# Fitting a helical minibinder to the UPF0145 protein RHOS4_20440

The site on RHOS4_20440, a UPF0145 protein from Rhodobacterales, posed a mixed chemical problem: its strands exposed hydrophobic side chains beside acidic ones. An 86-residue minibinder had to cover greasy surface without stranding neighbouring charges. All structures, and every verdict on whether a substitution strengthened, weakened or preserved binding, were computed rather than measured.

Target sequence: MIVTTTPNIEGYQIATYHGIVTGEAILGANVIRDLFAGITDFIGGRSGAYEKELGRARETALSEMEEAARAKGANAVVGVDLDYEVINNMLMVSASGTAVTIA

Starting binder: HEDEREREAAEVEKFTRAFKIFRKMIVDQINKNAEDDNSPGGQRAAQKKYKKQRRIAMRALADRLFNGGDFDPEEFFEDILRIINQ

In silico complex, binder last:
């Protein structure tokens, strides 16, 4: 499945618009606090487990969005945005875009 | 501090489950409302509407689950319906 931030895919035409699709992963504030604590103590190339947690959250959000697109019969998602939103003691990583069939 | 981390993880999971149920309702309503607009502009507008309603739903859910004291499922459901029908 093709996933792009652009509204179109060069060389292809959009045959069908299936509507918007989304995927979200939510992390607790402890992950955010631990990430910032690791950054303040981080010297050199140390990667924390919390950077991997953010990466997994992005992958989860994108995968969930793609699964929703496949369920609609799409072969691509265009106009994809990846947003980070904080509410209370949580971080949401949200992927959203438009599910389409290209030809 | 393991007990605190377990409590926070359970709260995040509870919030996540509730959010994804109501996210589906929001997305389905937006797509239903936009089904006659098969254009890039109309679909981008639908996406922006989702982002606004997502933020409202997140705040309403967090307020009910973590900040509002007693949680009232019927009141929360009505709030989500109001968001969907805007």
């Amino acid at each position: 499945m093709i996933v792009t931030t652009t509204p179109n895919i060069e060389g292809y035409q959009i045959a069908t618009y299936h509507g918007i699709v989304t995927g979200e992963a939510i992390l607790g504030a402890n992950v955010i606090r631990d990430l910032f604590a690791g950054i303040t103590d981080f010297i050199g190339g140390r990667s924390g487990a919390y950077e991997k947690e953010l990466g997994r959250a992005r992958e989860t959000a994108l995968s969930e969005m793609e699964e929703a697109a496949r369920a609609k019969g799409a072969n691509a998602v265009v106009g994809v945005d990846l947003d980070y939103e904080v509410i209370n003691n949580m971080l949401m990583v949200s992927a959203s875009g438009t599910a389409v069939t290209i030809a | 501090h393991e007990d605190e981390r377990e409590r926070e993880a359970a709260e995040v999971e509870k919030f996540t489950r509730a959010f994804k149920i109501f996210r589906k309702m929001i997305v389905d309503q937006i797509n239903k409302n936009a089904e006659d607009d098969n254009s890039p502009g109309g679909q981008r507008a639908a996406q922006k509407k989702y982002k606004k309603q997502r933020r409202i739903a997140m705040r309403a859910l967090a307020d009910r689950l973590f900040n509002g004291g007693d949680f009232d499922p019927e009141e929360f459901f009505e709030d989500i319906l109001r968001i969907i029908n805007q």

Each design added substitutions to the incumbent, the best binder so far, and was compared with it.

## The central strands and their flanks

The first design carried p.Tyr50Arg/p.Arg55Lys. Binder Tyr50 had rested on target Ile20 and Thr22 and hydrogen-bonded to Glu24, while binder Arg55 paired with target Glu85. With these substitutions in place, predicted binding was far weaker than the incumbent's. No reliable pose emerged, perhaps because arginine could not replace the ring's packing.

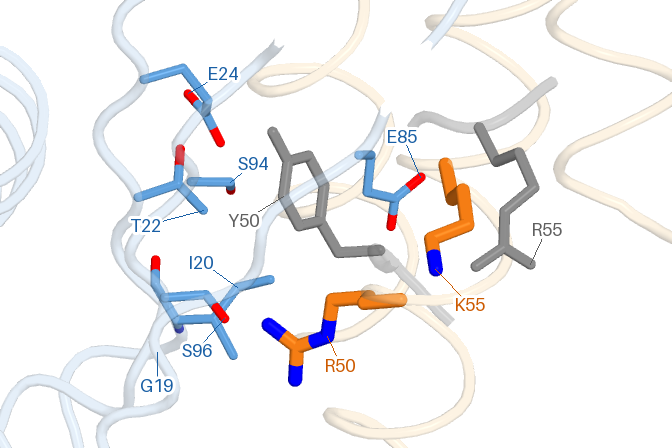
Substitutions p.Tyr50Arg/p.Arg55Lys overlaid on the earlier pose, with old side chains gray, new ones orange, and target residues, including Ile20, Glu24 and Glu85, blue. Here and below, any dashes link polar atoms that lie close in one sampled model; the text goes by what most predictions agree on, which may be fewer bonds.

In p.Val12Thr/p.Pro40Gln, the valine had touched target Ile26 and Met90, and the proline target Tyr17. The pair boosted predicted binding, and this design became the incumbent. Binder Thr12 met target Ile26 and Gly28, and binder Gln40 reached target Pro7 as well as Tyr17. Binder Glu8 also gained a hydrogen bond to the target's Asn30 backbone. Broader coverage may have helped.

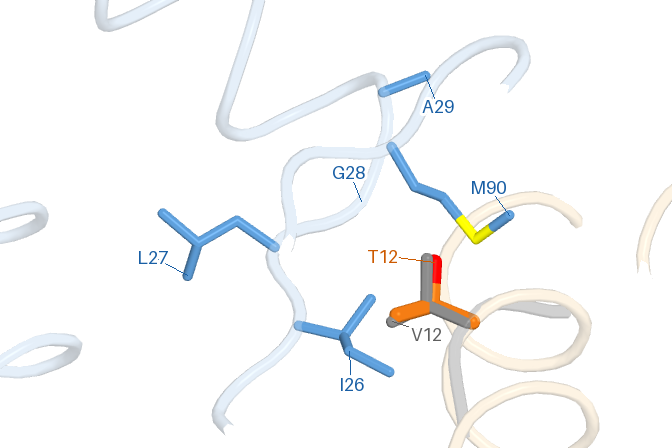
Substitution p.Val12Thr near target Ile26, Gly28 and Met90.

Next came p.Lys20Phe/p.Asn38Gln/p.Ala62Trp. On the target, the lysine had bonded to Glu64 and the Glu24 backbone, the asparagine had grazed Tyr17, and the alanine had touched Ile87. Predicted affinity held roughly level, so the incumbent stayed. The phenylalanine lay against target Glu24, the glutamine bonded to the Tyr17 backbone, and the tryptophan added Asn88, possibly offsetting the lost salt bridge.

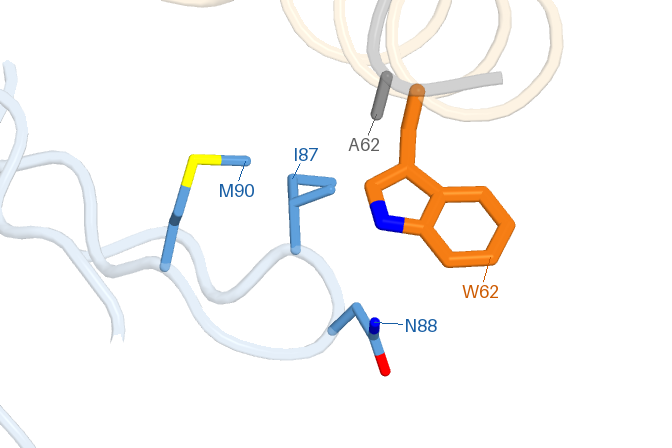
Substitution p.Ala62Trp beside target Ile87, Asn88 and Met90.

In p.Phe15Met/p.Gln43Ala/p.Lys51Asn, the phenylalanine had covered target Ile26 and Met90, the glutamine had touched Tyr17 and Thr98, and the lysine had bridged Asp81 and Asp83. Once these substitutions were in, computed affinity was lower. Binder Met15 kept only target Met90, the alanine retained both partners, and the asparagine bonded to target Ser96. Lost packing and charge pairing were both plausible causes.

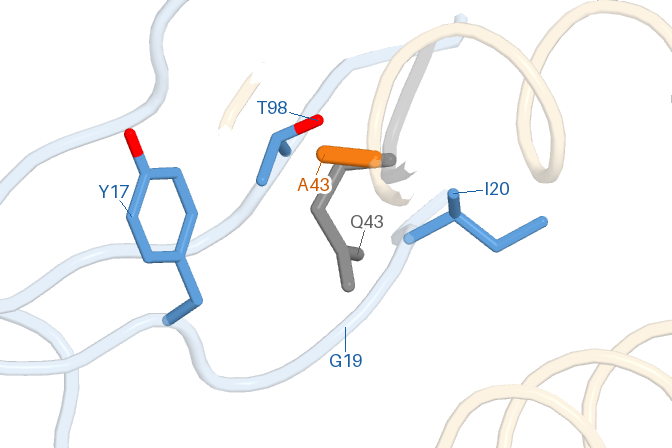
Substitution p.Gln43Ala near target Tyr17 and Thr98.

The pair p.Arg44Gln/p.Tyr50Asn replaced an arginine bonded to target Asp81 and the Gly79 backbone, and the tyrosine over target Ile20 and Thr22. Relative to the incumbent, it was predicted to bind far worse. The complex could not be modelled confidently; neutral amides presumably replaced neither the charge nor the ring.

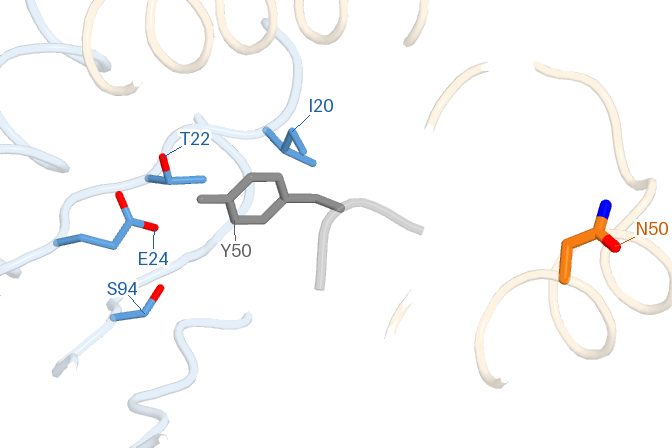
Substitution p.Tyr50Asn overlaid on the earlier pose, by target Ile20, Thr22 and Glu24.

## Around target Tyr17 and Ile20

In p.Gln43Met/p.Ala46Leu/p.Ala62Arg, the glutamine had lain against target Tyr17 and Thr98, binder Ala46 had skimmed target Ile20, and binder Ala62 had touched target Ile87. In the model, this variant seemed to bind less strongly than the incumbent. The same partners remained and the arginine added target Asn88, so contacts did not explain the decline.

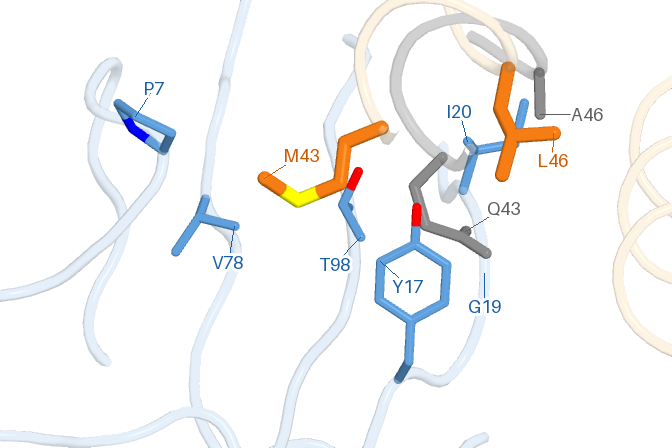
Substitutions p.Gln43Met/p.Ala46Leu near target Tyr17, Ile20 and Thr98.

The design p.Arg5Glu/p.Thr12Val/p.Gln43Met changed an arginine paired with target Asp34, a threonine on Ile26 and Gly28, and the glutamine on Tyr17 and Thr98. With these in place, predicted binding roughly matched the incumbent's. Binder Glu5 found no lasting partner, the valine returned to target Ile26 and Met90, and the methionine added Gly19. Gains and losses may have cancelled.

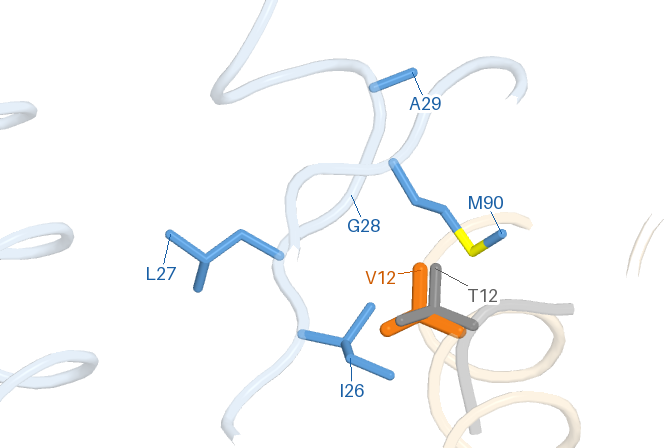
Substitution p.Thr12Val beside target Ile26, Gly28 and Met90.

In p.Arg44Glu/p.Ala46Ser/p.Tyr50Asp, the arginine had paired with target Asp81, the alanine had brushed Ile20, and the tyrosine had bonded to Glu24. In this binder, the trio sharply reduced predicted binding. No dependable pose was found; the new carboxylates were probably repelled by the target's acids.

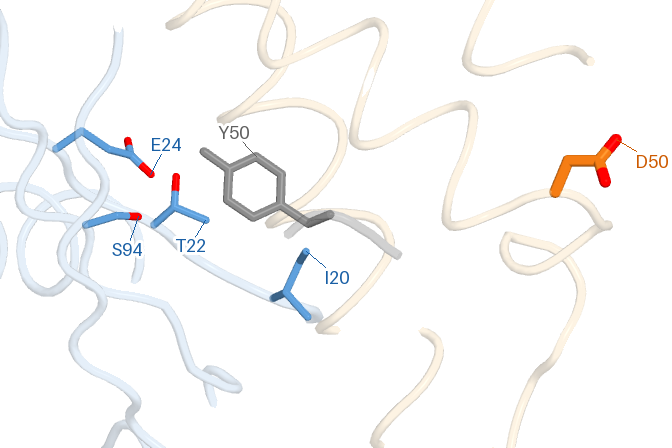
Substitution p.Tyr50Asp overlaid on the earlier pose, by target Ile20, Thr22 and Glu24.

Then came p.Asn38Lys/p.Gln43Met/p.Met58Ser. The asparagine had grazed target Tyr17, the glutamine had touched Tyr17 and Thr98, and the methionine had covered Glu85, Ile87 and Met92. Predicted affinity improved, and all three substitutions were carried forward. Binder Lys38 settled on target Tyr17 and binder Met43 added target Gly19, while the serine scarcely reached the target and binder Phe15 gained target Ile87. Longer carbon chains around the target's tyrosine may have helped, although Met43 had already appeared without a net gain.

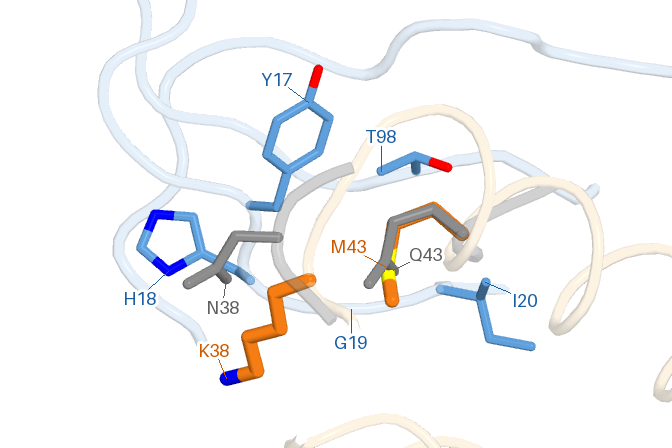
Substitutions p.Asn38Lys/p.Gln43Met around target Tyr17, Gly19 and Thr98.

## The acidic strand and the helical rim

In p.Glu8His/p.Gln47Lys/p.Arg54Ala, the glutamate had paired with target Arg33, and the glutamine had bonded to Gly79 and Ser96. The arginine had bridged target Asp83 and Glu85 while lying over Met92 and Ser94. Once all three were substituted, expected affinity was lower. The histidine touched target Ala29 and the lysine paired with Asp81, but the alanine held nothing steadily, suggesting that the arginine's network was missed.

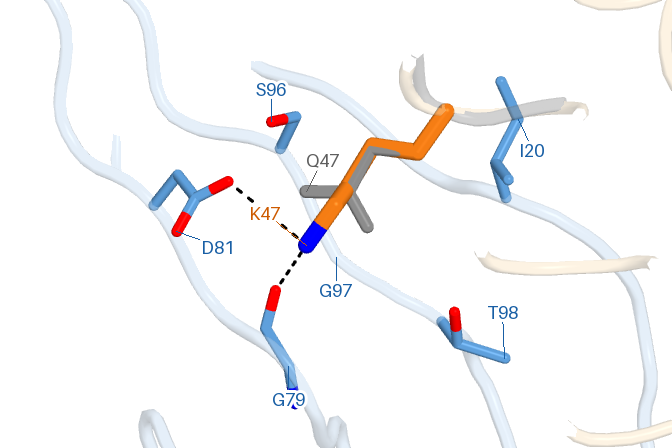
Substitution p.Gln47Lys near target Gly79, Asp81 and Ser96.

The design p.Arg5Tyr/p.Lys51Leu/p.Arg54Ser replaced the binder's partners for target Asp34, Asp81, Asp83 and Glu85. Relative to the incumbent, it was predicted to bind far worse. The tyrosine hydrogen-bonded to target Asp34, but the leucine now lay on Ile20, Ser96 and Gly97, and the serine grazed Ile20 and Thr22. Without those positive charges, the binder had apparently shifted across the strands.

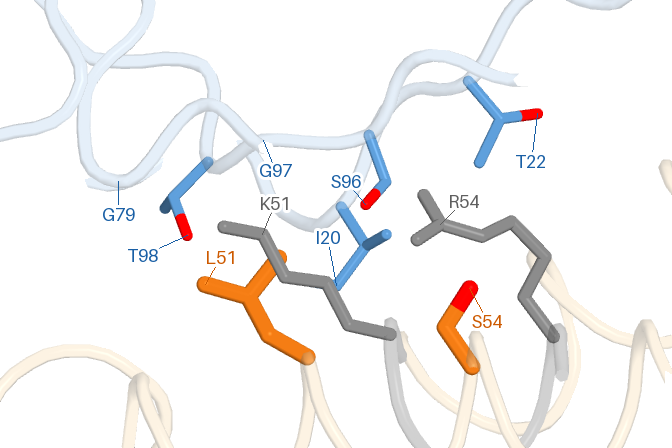
Substitutions p.Lys51Leu/p.Arg54Ser near target Ile20, Thr22 and Ser96, with the old binder overlaid on the new pose.

In p.Ser39Thr/p.Gln47Lys, the loop serine had brushed target Tyr17, and the glutamine had bonded to Gly79 and Ser96. The modelled variant seemed to bind about as strongly as the incumbent. The threonine remained peripheral, while the lysine traded hydrogen bonds with target Ser96 for a salt bridge to Asp81, apparently an even exchange.

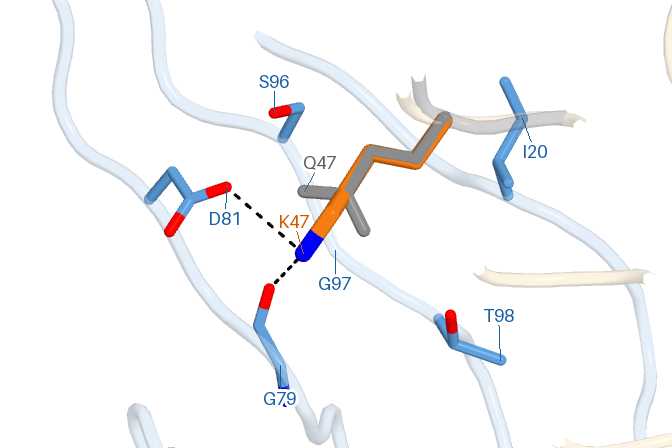
Substitution p.Gln47Lys beside target Gly79, Asp81 and Ser96.

The pair p.Glu8His/p.Ser39Thr changed the partner of target Arg33 and the serine near target Tyr17. With both in place, predicted binding stayed about the same. The histidine leaned on target Ala29 and Asn30, and binder Glu4 took over the salt bridge to target Arg33, which may have compensated.

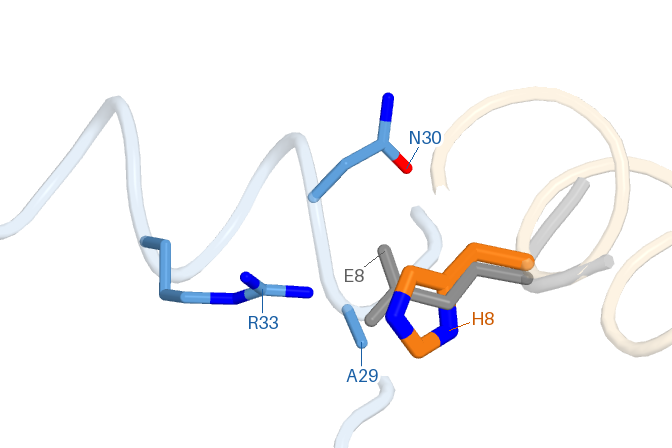
Substitution p.Glu8His near target Ala29, Asn30 and Arg33.

In p.Gln47Lys/p.Gly69Glu, the glutamine had engaged target Gly79 and Ser96, whereas the glycine had no stable contact. In this binder, the pair did not appreciably alter predicted binding. The lysine again paired with target Asp81, and the glutamate remained unengaged. Since binder His8 and Lys47 had each been tolerated, p.Arg54Ala became the likeliest cause of their earlier joint decline.

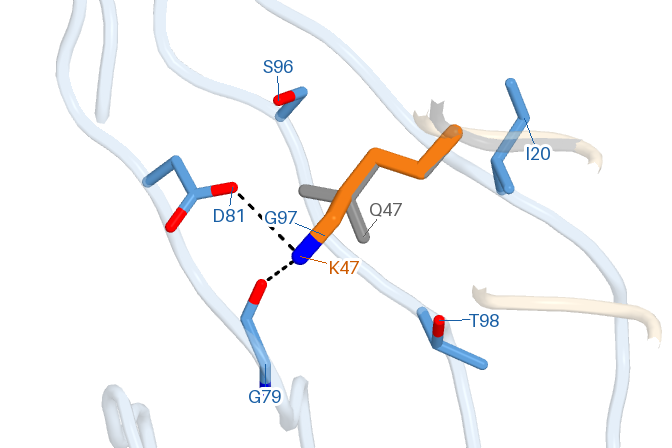
Substitution p.Gln47Lys among target Gly79, Asp81 and Ser96.

Next was p.Glu4Tyr/p.Phe19Ile/p.Lys51Met. The glutamate had skimmed target Arg33, the phenylalanine had covered Glu24 and Met92, and the lysine had bridged Asp81 and Asp83. Predicted affinity worsened. The tyrosine bonded to target Arg33, but the isoleucine only grazed Ile26 and Met92, and the methionine met Asp81 without a charge. Either loss could have been responsible.

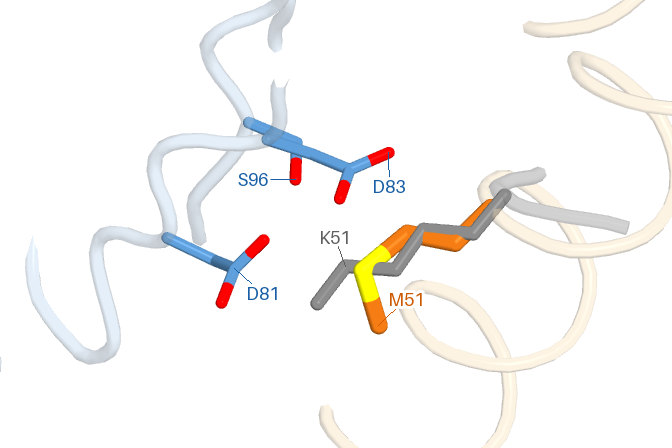
Substitution p.Lys51Met near target Asp81, Asp83 and Ser96.

In p.Arg5Asp/p.Thr16Trp/p.Lys51Asn, the arginine had paired with target Asp34, the threonine had touched Ile26, and the lysine had bridged Asp81 and Asp83. Once these substitutions were in, computed affinity was essentially unchanged. The asparagine made only glancing contact, but the aspartate paired with target Arg33, the tryptophan covered Glu24 and Ile26, and binder Arg55 reached target Asp83. These gains may have made up for the lysine.

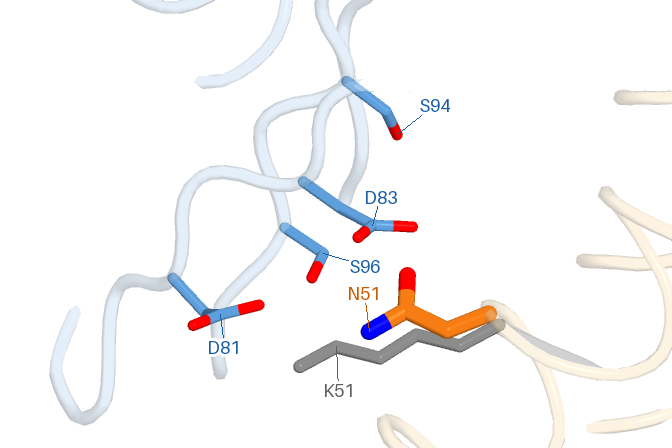
Substitution p.Lys51Asn beside target Asp81, Asp83 and Ser96.

## The whole interface

The best design overall carried p.Val12Thr/p.Asn38Lys/p.Pro40Gln/p.Gln43Met/p.Met58Ser. It had a confidently modelled interface and was predicted to bind better than the start.

Final binder: HEDEREREAAETEKFTRAFKIFRKMIVDQINKNAEDDKSQGGMRAAQKKYKKQRRIASRALADRLFNGGDFDPEEFFEDILRIINQ

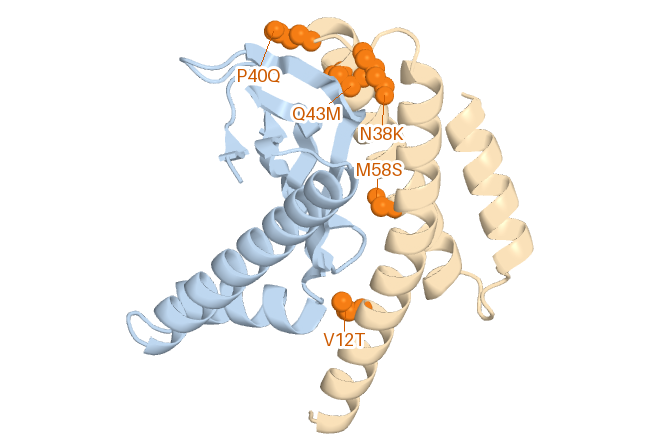
The final complex, with the target pale blue, the binder pale orange, and substituted side chains as orange spheres.

The predictions favored a binder with aromatic packing beside positive charge: Tyr50 over target Ile20 and Thr22, binder Phe15 and Phe19 over target Ile26, Met90 and Met92, and binder Arg54 and Lys51 facing the acidic strand. Every design replacing Tyr50 or Arg54 fared worse, although neither was changed alone, and losing Lys51 was tolerated only once, when binder Arg55 reached target Asp83.

Predicted gains came in combinations, with binder Thr12 near target Gly28 and longer side chains at binder positions 38 and 40, alongside Met43, around target Tyr17 and Pro7. Binder position 47 accepted glutamine or lysine, and position 8 glutamate or histidine. The predictions argued against giving up the aromatic rings, stripping positive charge from opposite the acidic strand, or pointing carboxylates at target Glu24 and Asp81.